Nanobody replacements against a LuxR family regulator

The target is a LuxR family transcriptional regulator from Burkholderiaceae, or possibly one domain of it: MEADRPPAIDTSFLCAAFGLTRREAALAALLARGDDLRLAARQLNIEIGTARGYLKQVLAKTDTHRQAELVAFLLRGGLQPVGLRSRGSA

The starting binder is a nanobody (VHH): QVQLQESGGGLVQPGGSLRLSCAASGSIAGVDAVGWYRQAPGKQREPVAISALSGAIYYAEPVKGRFTISRDNAQNKVYLQMNSLKPEDTAVYYCWLYRKPGGIQSWGQGTQVTVSS

Predicted structure:
């Protein structure tokens, strides 16, 4: 009954598209679904300091500067709500 | 800013093939990634295949072994060869381009692919 929330973005996609390592992509995917960094670190079974290091690398590789910016960037790339991008784009 | 135009969609029977093309108005050499997304009715847009500047290639699990992405940097085109099509491949397919400086993502207008008996 408890909803399992699968990652919104495939980690293999993140590795290929943005040059992330597998650990970096795993962190990015968790953050994109709404986890804060401490929760993401727990899910990956890593120390918070290690997670901060991964986040720094993810930010550099995506040319984003803060976690909130990263999340918005990733959601633009694949998680747009149905209907927001209407026909008629040039 | 680069404009993207898809072509090659249509109606096809299960088991059939289509080849999608995406023409870019500017250079795709040196952009960080190009590829294809799709959006089925009532679902979110999802990545299908990506060709990165590094040479890395991504395929979504449902299309592995059936779809092949390729690109022609000299002619600024991206292709998606779709074989063994299934009804669940029915979607609007969008060409996509990503440039790292500025986090720029560009999308085409989409081309409809319908797989039906």
């Amino acid at each position: 009954m408890e909803a399992d929330r699968p990652p919104a973005i495939d980690t293999s996609f993140l590795c290929a598209a943005f040059g992330l390592t597998r650990r970096e992509a795993a962190l990015a995917a968790l953050l994109a679904r709404g986890d804060d960094l401490r929760l993401a670190a727990r899910q990956l079974n890593i120390e918070i300091g290690t997670a901060r290091g991964y986040l720094k690398q993810v930010l550099a590789k995506t040319d984003t500067h803060r976690q909130a910016e990263l999340v918005a960037f990733l959601l633009r790339g694949g998680l747009q709500p149905v209907g927001l991008r209407s026909r008629g784009s040039a | 800013q680069v404009q993207l135009q898809e072509s090659g969609g249509g109606l096809v029977q299960p088991g059939g093939s289509l080849r999608l093309s995406c023409a870019a108005s500017g250079s795709i050499a040196g952009v960080d990634a190009v590829g294809w997304y799709r959006q089925a009715p009532g679902k979110q847009r999802e990545p299908v295949a990506i060709s990165a500047l590094s040479g890395a290639i991504y395929y979504a699990e449902p299309v592995k072994g059936r779809f092949t992405i390729s690109r022609d940097n000299a002619q600024n085109k991206v292709y998606l060869q779709m074989n063994s099509l299934k009804p669940e491949d029915t979607a609007v397919y969008y060409c996509w381009l990503y440039r790292k400086p500025g986090g720029i993502q560009s999308w085409g207008q989409g081309t409809q692919v319908t797989v039906s008996s």

The site spans the target's helical residues Ser12, Phe13, Ala16, Ala17, Phe18, Lys61 and Phe73, along with its loop residues Asp10, Asp63 and Gly77. The binder's CDR2 and framework gather around target Phe13, while CDR3 reaches target Phe18, Lys61, Asp63 and Phe73. Numbering is sequential along each chain and follows no antibody scheme.

All structures and binding outcomes here come from computation, with no experimental data behind them. Each variant is made from the running best, initially the starting binder, and compared with it.

Predicted binding deteriorates after Y58R. In CDR2, Tyr58 hydrogen-bonds to target Asp10 and packs against target Asp10, Ser12 and Phe13. Arginine keeps the latter two contacts but loses Asp10 despite its complementary charge. Binder Tyr37 also loses target Phe13, while binder Trp96 gains target Ala17. A flexible, charged chain seems a poor substitute for the ring.

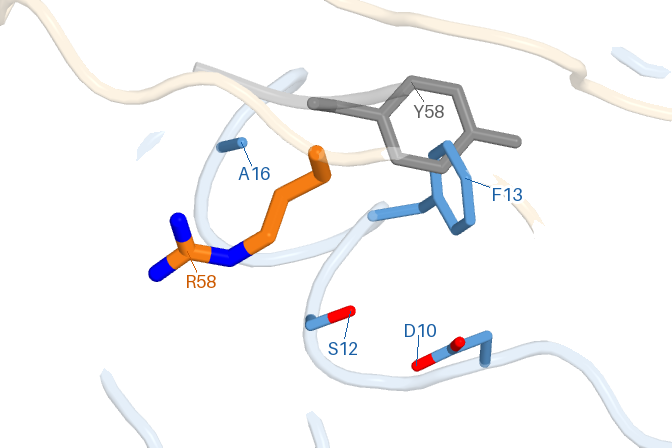
Y58R near target Asp10, Ser12 and Phe13, with the old side chain gray, the new one orange and target residues blue. The close-ups each come from a single predicted structure, whose polar contacts are dashed; the description keeps to bonds found in a majority of the models.

Under Y58F, modelled binding is essentially unaffected. Phenylalanine gives up the hydrogen bond to target Asp10 but preserves the packing, and binder Trp96 now meets target Phe13. This suggests that the ring matters more than the hydroxyl. The running best keeps Tyr58.

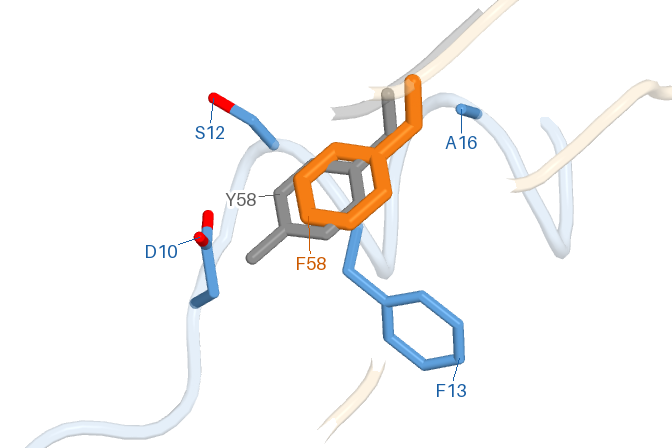
Y58F beside target Asp10, Ser12 and Phe13.

Next to the running best, the A33L variant is predicted to bind worse. Ala33 in CDR1 only grazes target Ala17, whereas leucine presses against target Ala17 and Phe18. However, the pose shifts, separating binder Tyr37 from target Phe13 and binder Lys100 from target Lys61. The added bulk appears to cost more elsewhere than it gains locally.

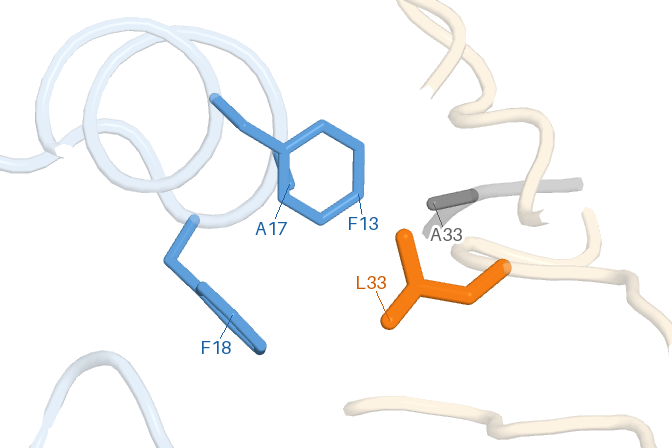
A33L with target Phe13, Ala17 and Phe18.

Per the model, binding moves downward after G103Q. Gly103 in CDR3 lightly brushes target Phe73 and Arg76. Glutamine rests against target Asp63 and hydrogen-bonds to its backbone and to target Glu69, while binder Gln105 gains a bond to the backbone of target Gly78. The pose shifts too, so accommodating the long side chain may outweigh the new bonds.

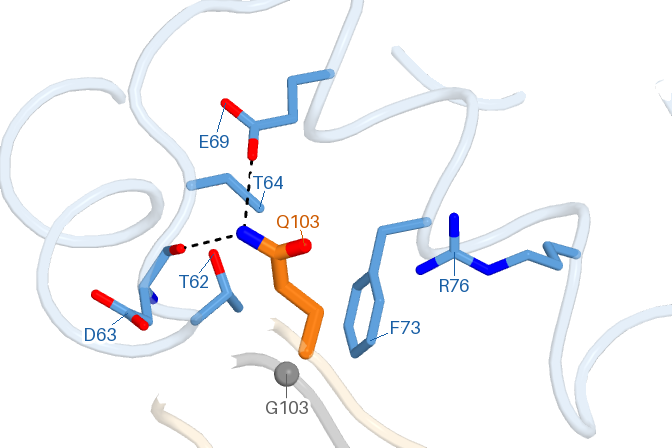
G103Q among target Asp63, Glu69, Phe73 and Arg76.

Y98L probably lowers affinity, according to the model. Tyr98 in CDR3 lies against target Phe18 and Phe73. The leucine variant cannot be placed reliably on the target, so its contacts are unknown. A smaller, nonaromatic side chain may fail to span the two rings.

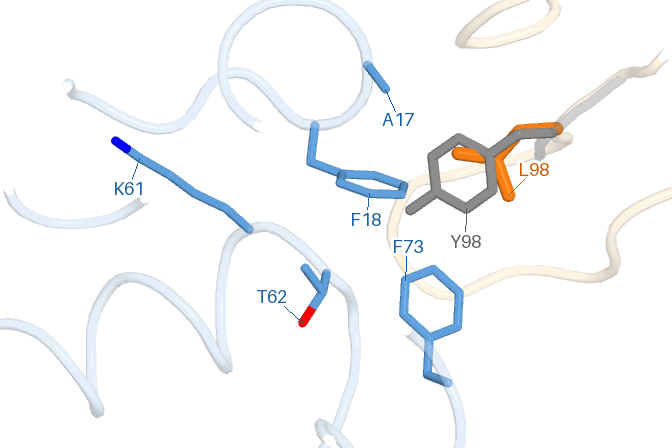
Y98L laid onto the earlier design's pose, near target Phe18 and Phe73.

The computed binding outlook for Y58D is likely negative. Aspartate at this CDR2 position still contacts target Ser12 and Phe13, and it hydrogen-bonds to the former and to the backbone of the latter. It also removes the ring and puts a negative charge near target Asp10, both plausible reasons for the decline.

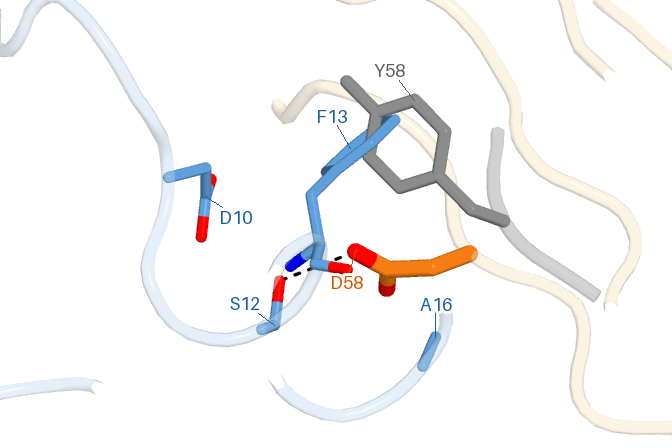
Y58D next to target Asp10, Ser12 and Phe13.

Predicted binding improves after P101H, and this variant becomes the running best. Both proline and histidine at this CDR3 position make only glancing contact with target Asp63, so the contacts do not explain the gain. Removing proline's backbone constraint may let the loop settle more favorably.

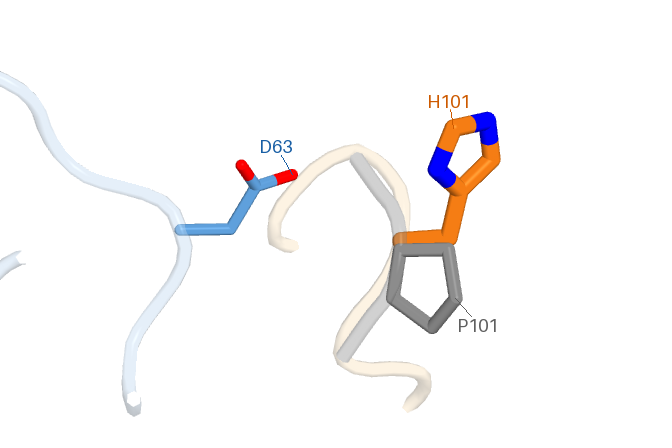
P101H beside target Asp63.

Under Y98W, binding is expected to stay about the same. Tryptophan retains the CDR3 contacts with target Phe18 and Phe73 and adds target Thr62, while binder Trp96 picks up target Phe18. Taken with the leucine result, this suggests that an aromatic face is useful here but a larger one adds little. Tyr98 stays.

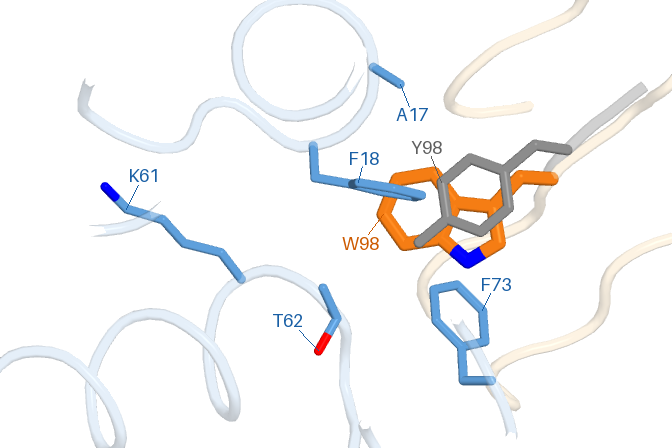
Y98W with target Phe18, Thr62 and Phe73.

Compared with the running best, the I57F variant binds about equally well in the model. Ile57 in CDR2 has no consistent contact with the target, and phenylalanine merely skims target Ala16. The position seems too peripheral for extra hydrophobic surface to help, and the replacement is not kept.

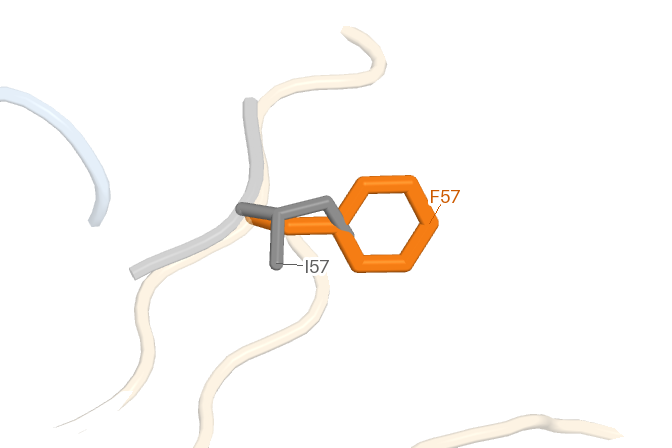
I57F, with no target residue close enough to be drawn.

Modelled binding moves downward after G102E. Gly102 in CDR3 hydrogen-bonds through its backbone to target Asp63. Glutamate loses that bond and hardly meets the aspartate, although binder Arg45 gains contact with target Gly78. Charge repulsion could contribute, as could the loss of a backbone shape that glycine adopts easily.

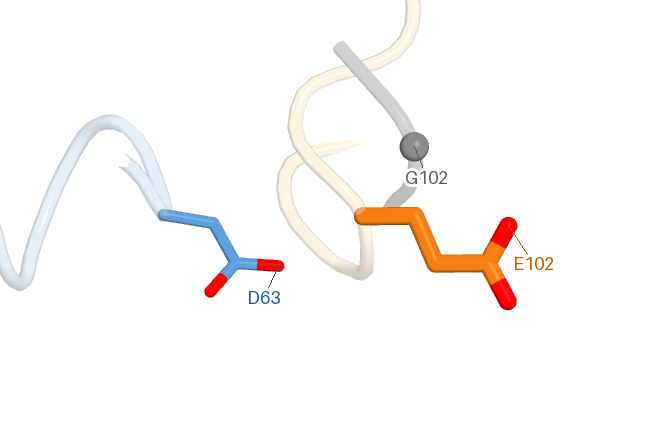
G102E near target Asp63.

Per the model, Q105V probably weakens affinity. Gln105 in CDR3 lies against target Phe73 and hydrogen-bonds to its backbone. Valine is shorter, lacks the amide and holds no lasting contact with the target, which likely accounts for the loss.

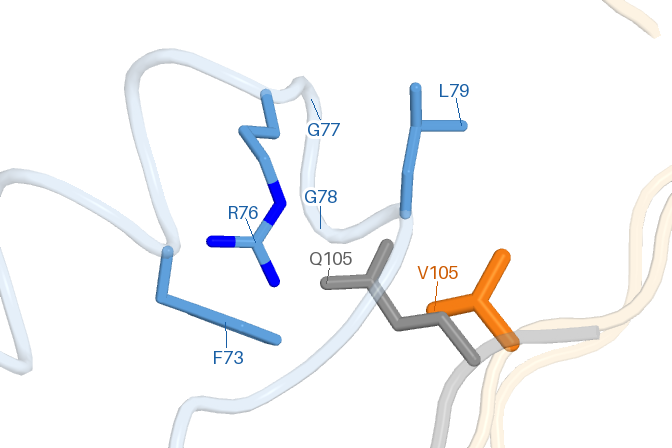
Q105V with target Phe73, Arg76 and Gly77.

For G102S, the predicted effect on binding is likely negative. Serine also loses the backbone hydrogen bond from CDR3 to target Asp63, leaving only a faint contact. Since even a small, neutral side chain does this, a need for glycine's backbone geometry fits both replacements better than charge alone.

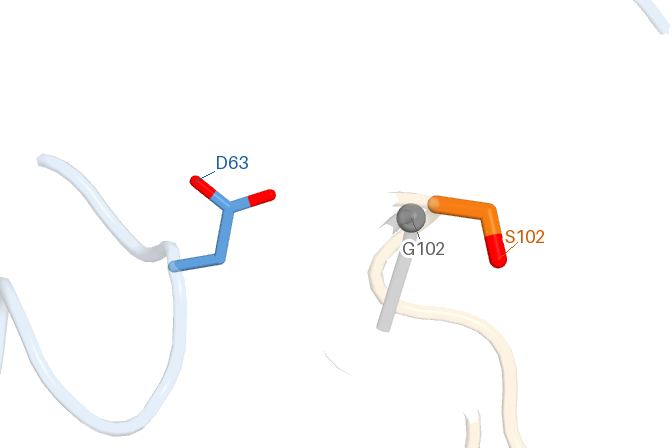
G102S beside target Asp63.

Computed binding remains comparable after D32N. Neither aspartate nor asparagine at this CDR1 position steadily engages the target, so the charge appears unimportant. Binder Tyr37 loses its contact with target Gly77 at no evident cost. The running best retains Asp32.

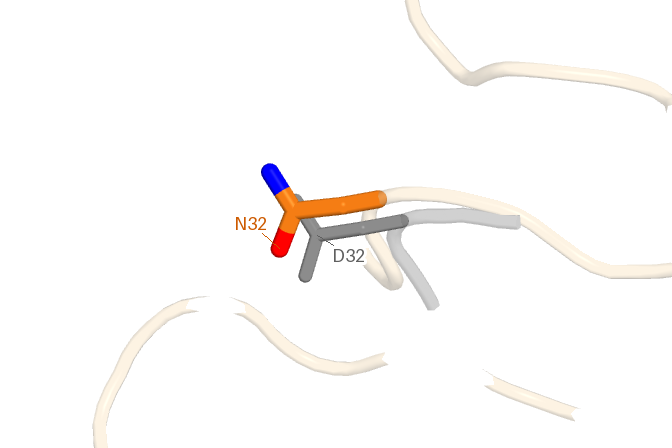
D32N, with no target residue near enough to show.

Under A52I, predicted binding is far worse. Ala52 in CDR2 sits just at the edge of target Ala16. Isoleucine instead meets target Phe13 in a shifted pose, where binder Tyr37 and Pro47 both lose that ring and binder Ala56 loses target Ala16. The branched side chain seems to force the binder out of its broader fit.

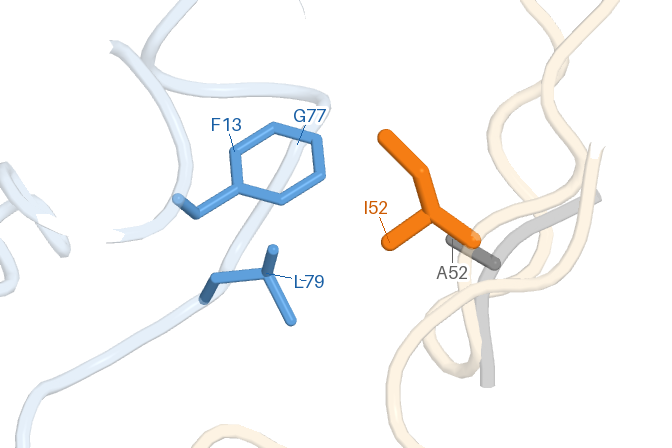
A52I with the old binder laid onto the new pose, near target Phe13, Gly77 and Leu79.

Next to the running best, the H101R variant is predicted to bind better, and it is carried forward. Arginine, like histidine before it, only brushes target Asp63 from CDR3. Longer-range attraction to the aspartate is plausible, but no salt bridge appears and the contacts leave the gain unexplained.

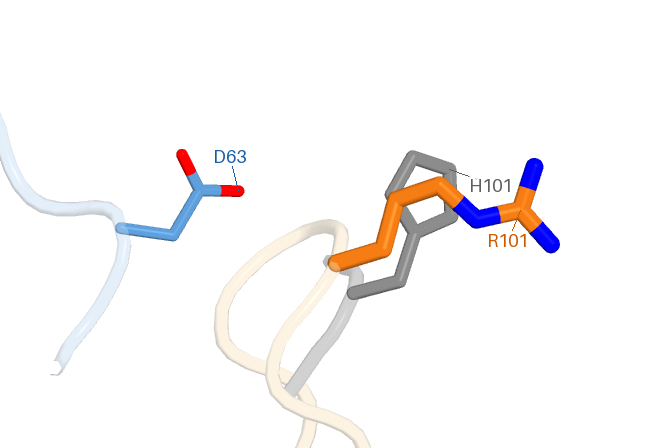
H101R near target Asp63.

Per the model, binding moves upward after G103S, making this variant the running best. Before the replacement, Gly103 in CDR3 has a backbone hydrogen bond to target Arg76. Serine trades it for bonds to the backbones of target Thr62 and Asp63, and it nestles against target Phe73. It may be small enough to add polar contacts without the shift seen with glutamine, though that variant also had Pro101 in the binder.

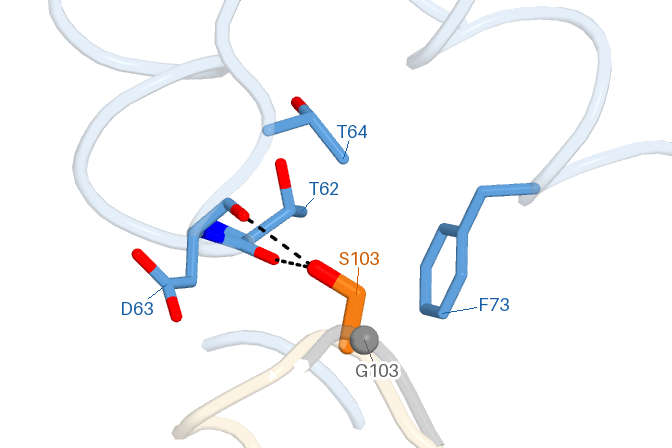
G103S among target Thr62, Asp63 and Phe73.

The best design overall carries P101R/G103S, has a confidently modelled interface and is predicted to bind far better than the starting binder: QVQLQESGGGLVQPGGSLRLSCAASGSIAGVDAVGWYRQAPGKQREPVAISALSGAIYYAEPVKGRFTISRDNAQNKVYLQMNSLKPEDTAVYYCWLYRKRGSIQSWGQGTQVTVSS

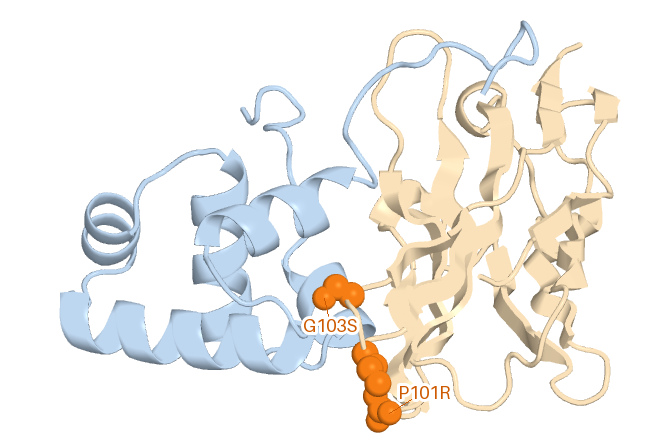
The whole final complex, with the target pale blue, the binder pale orange and the P101R/G103S side chains as orange spheres.

The predictions favor a binder that covers this target's aromatic residues. Binder Tyr37, Pro47, Ile50, Tyr58 and Trp96 surround target Phe13, and binder Tyr98 spans target Phe18 and Phe73. Rings do best at both tested positions, with tyrosine or phenylalanine at 58 and tyrosine or tryptophan at 98. Further along CDR3, the favored residues are arginine at 101, glycine at 102 for its backbone bond to target Asp63, and serine at 103 and glutamine at 105 for their bonds to the target's backbone.

The predictions disfavor charged residues at binder position 58, leucine at 98, replacing Gly102 and valine at 105. They also favor keeping binder positions 33, 52 and 103 small, since the larger side chains tried there gain local contacts but shift the pose and weaken predicted binding.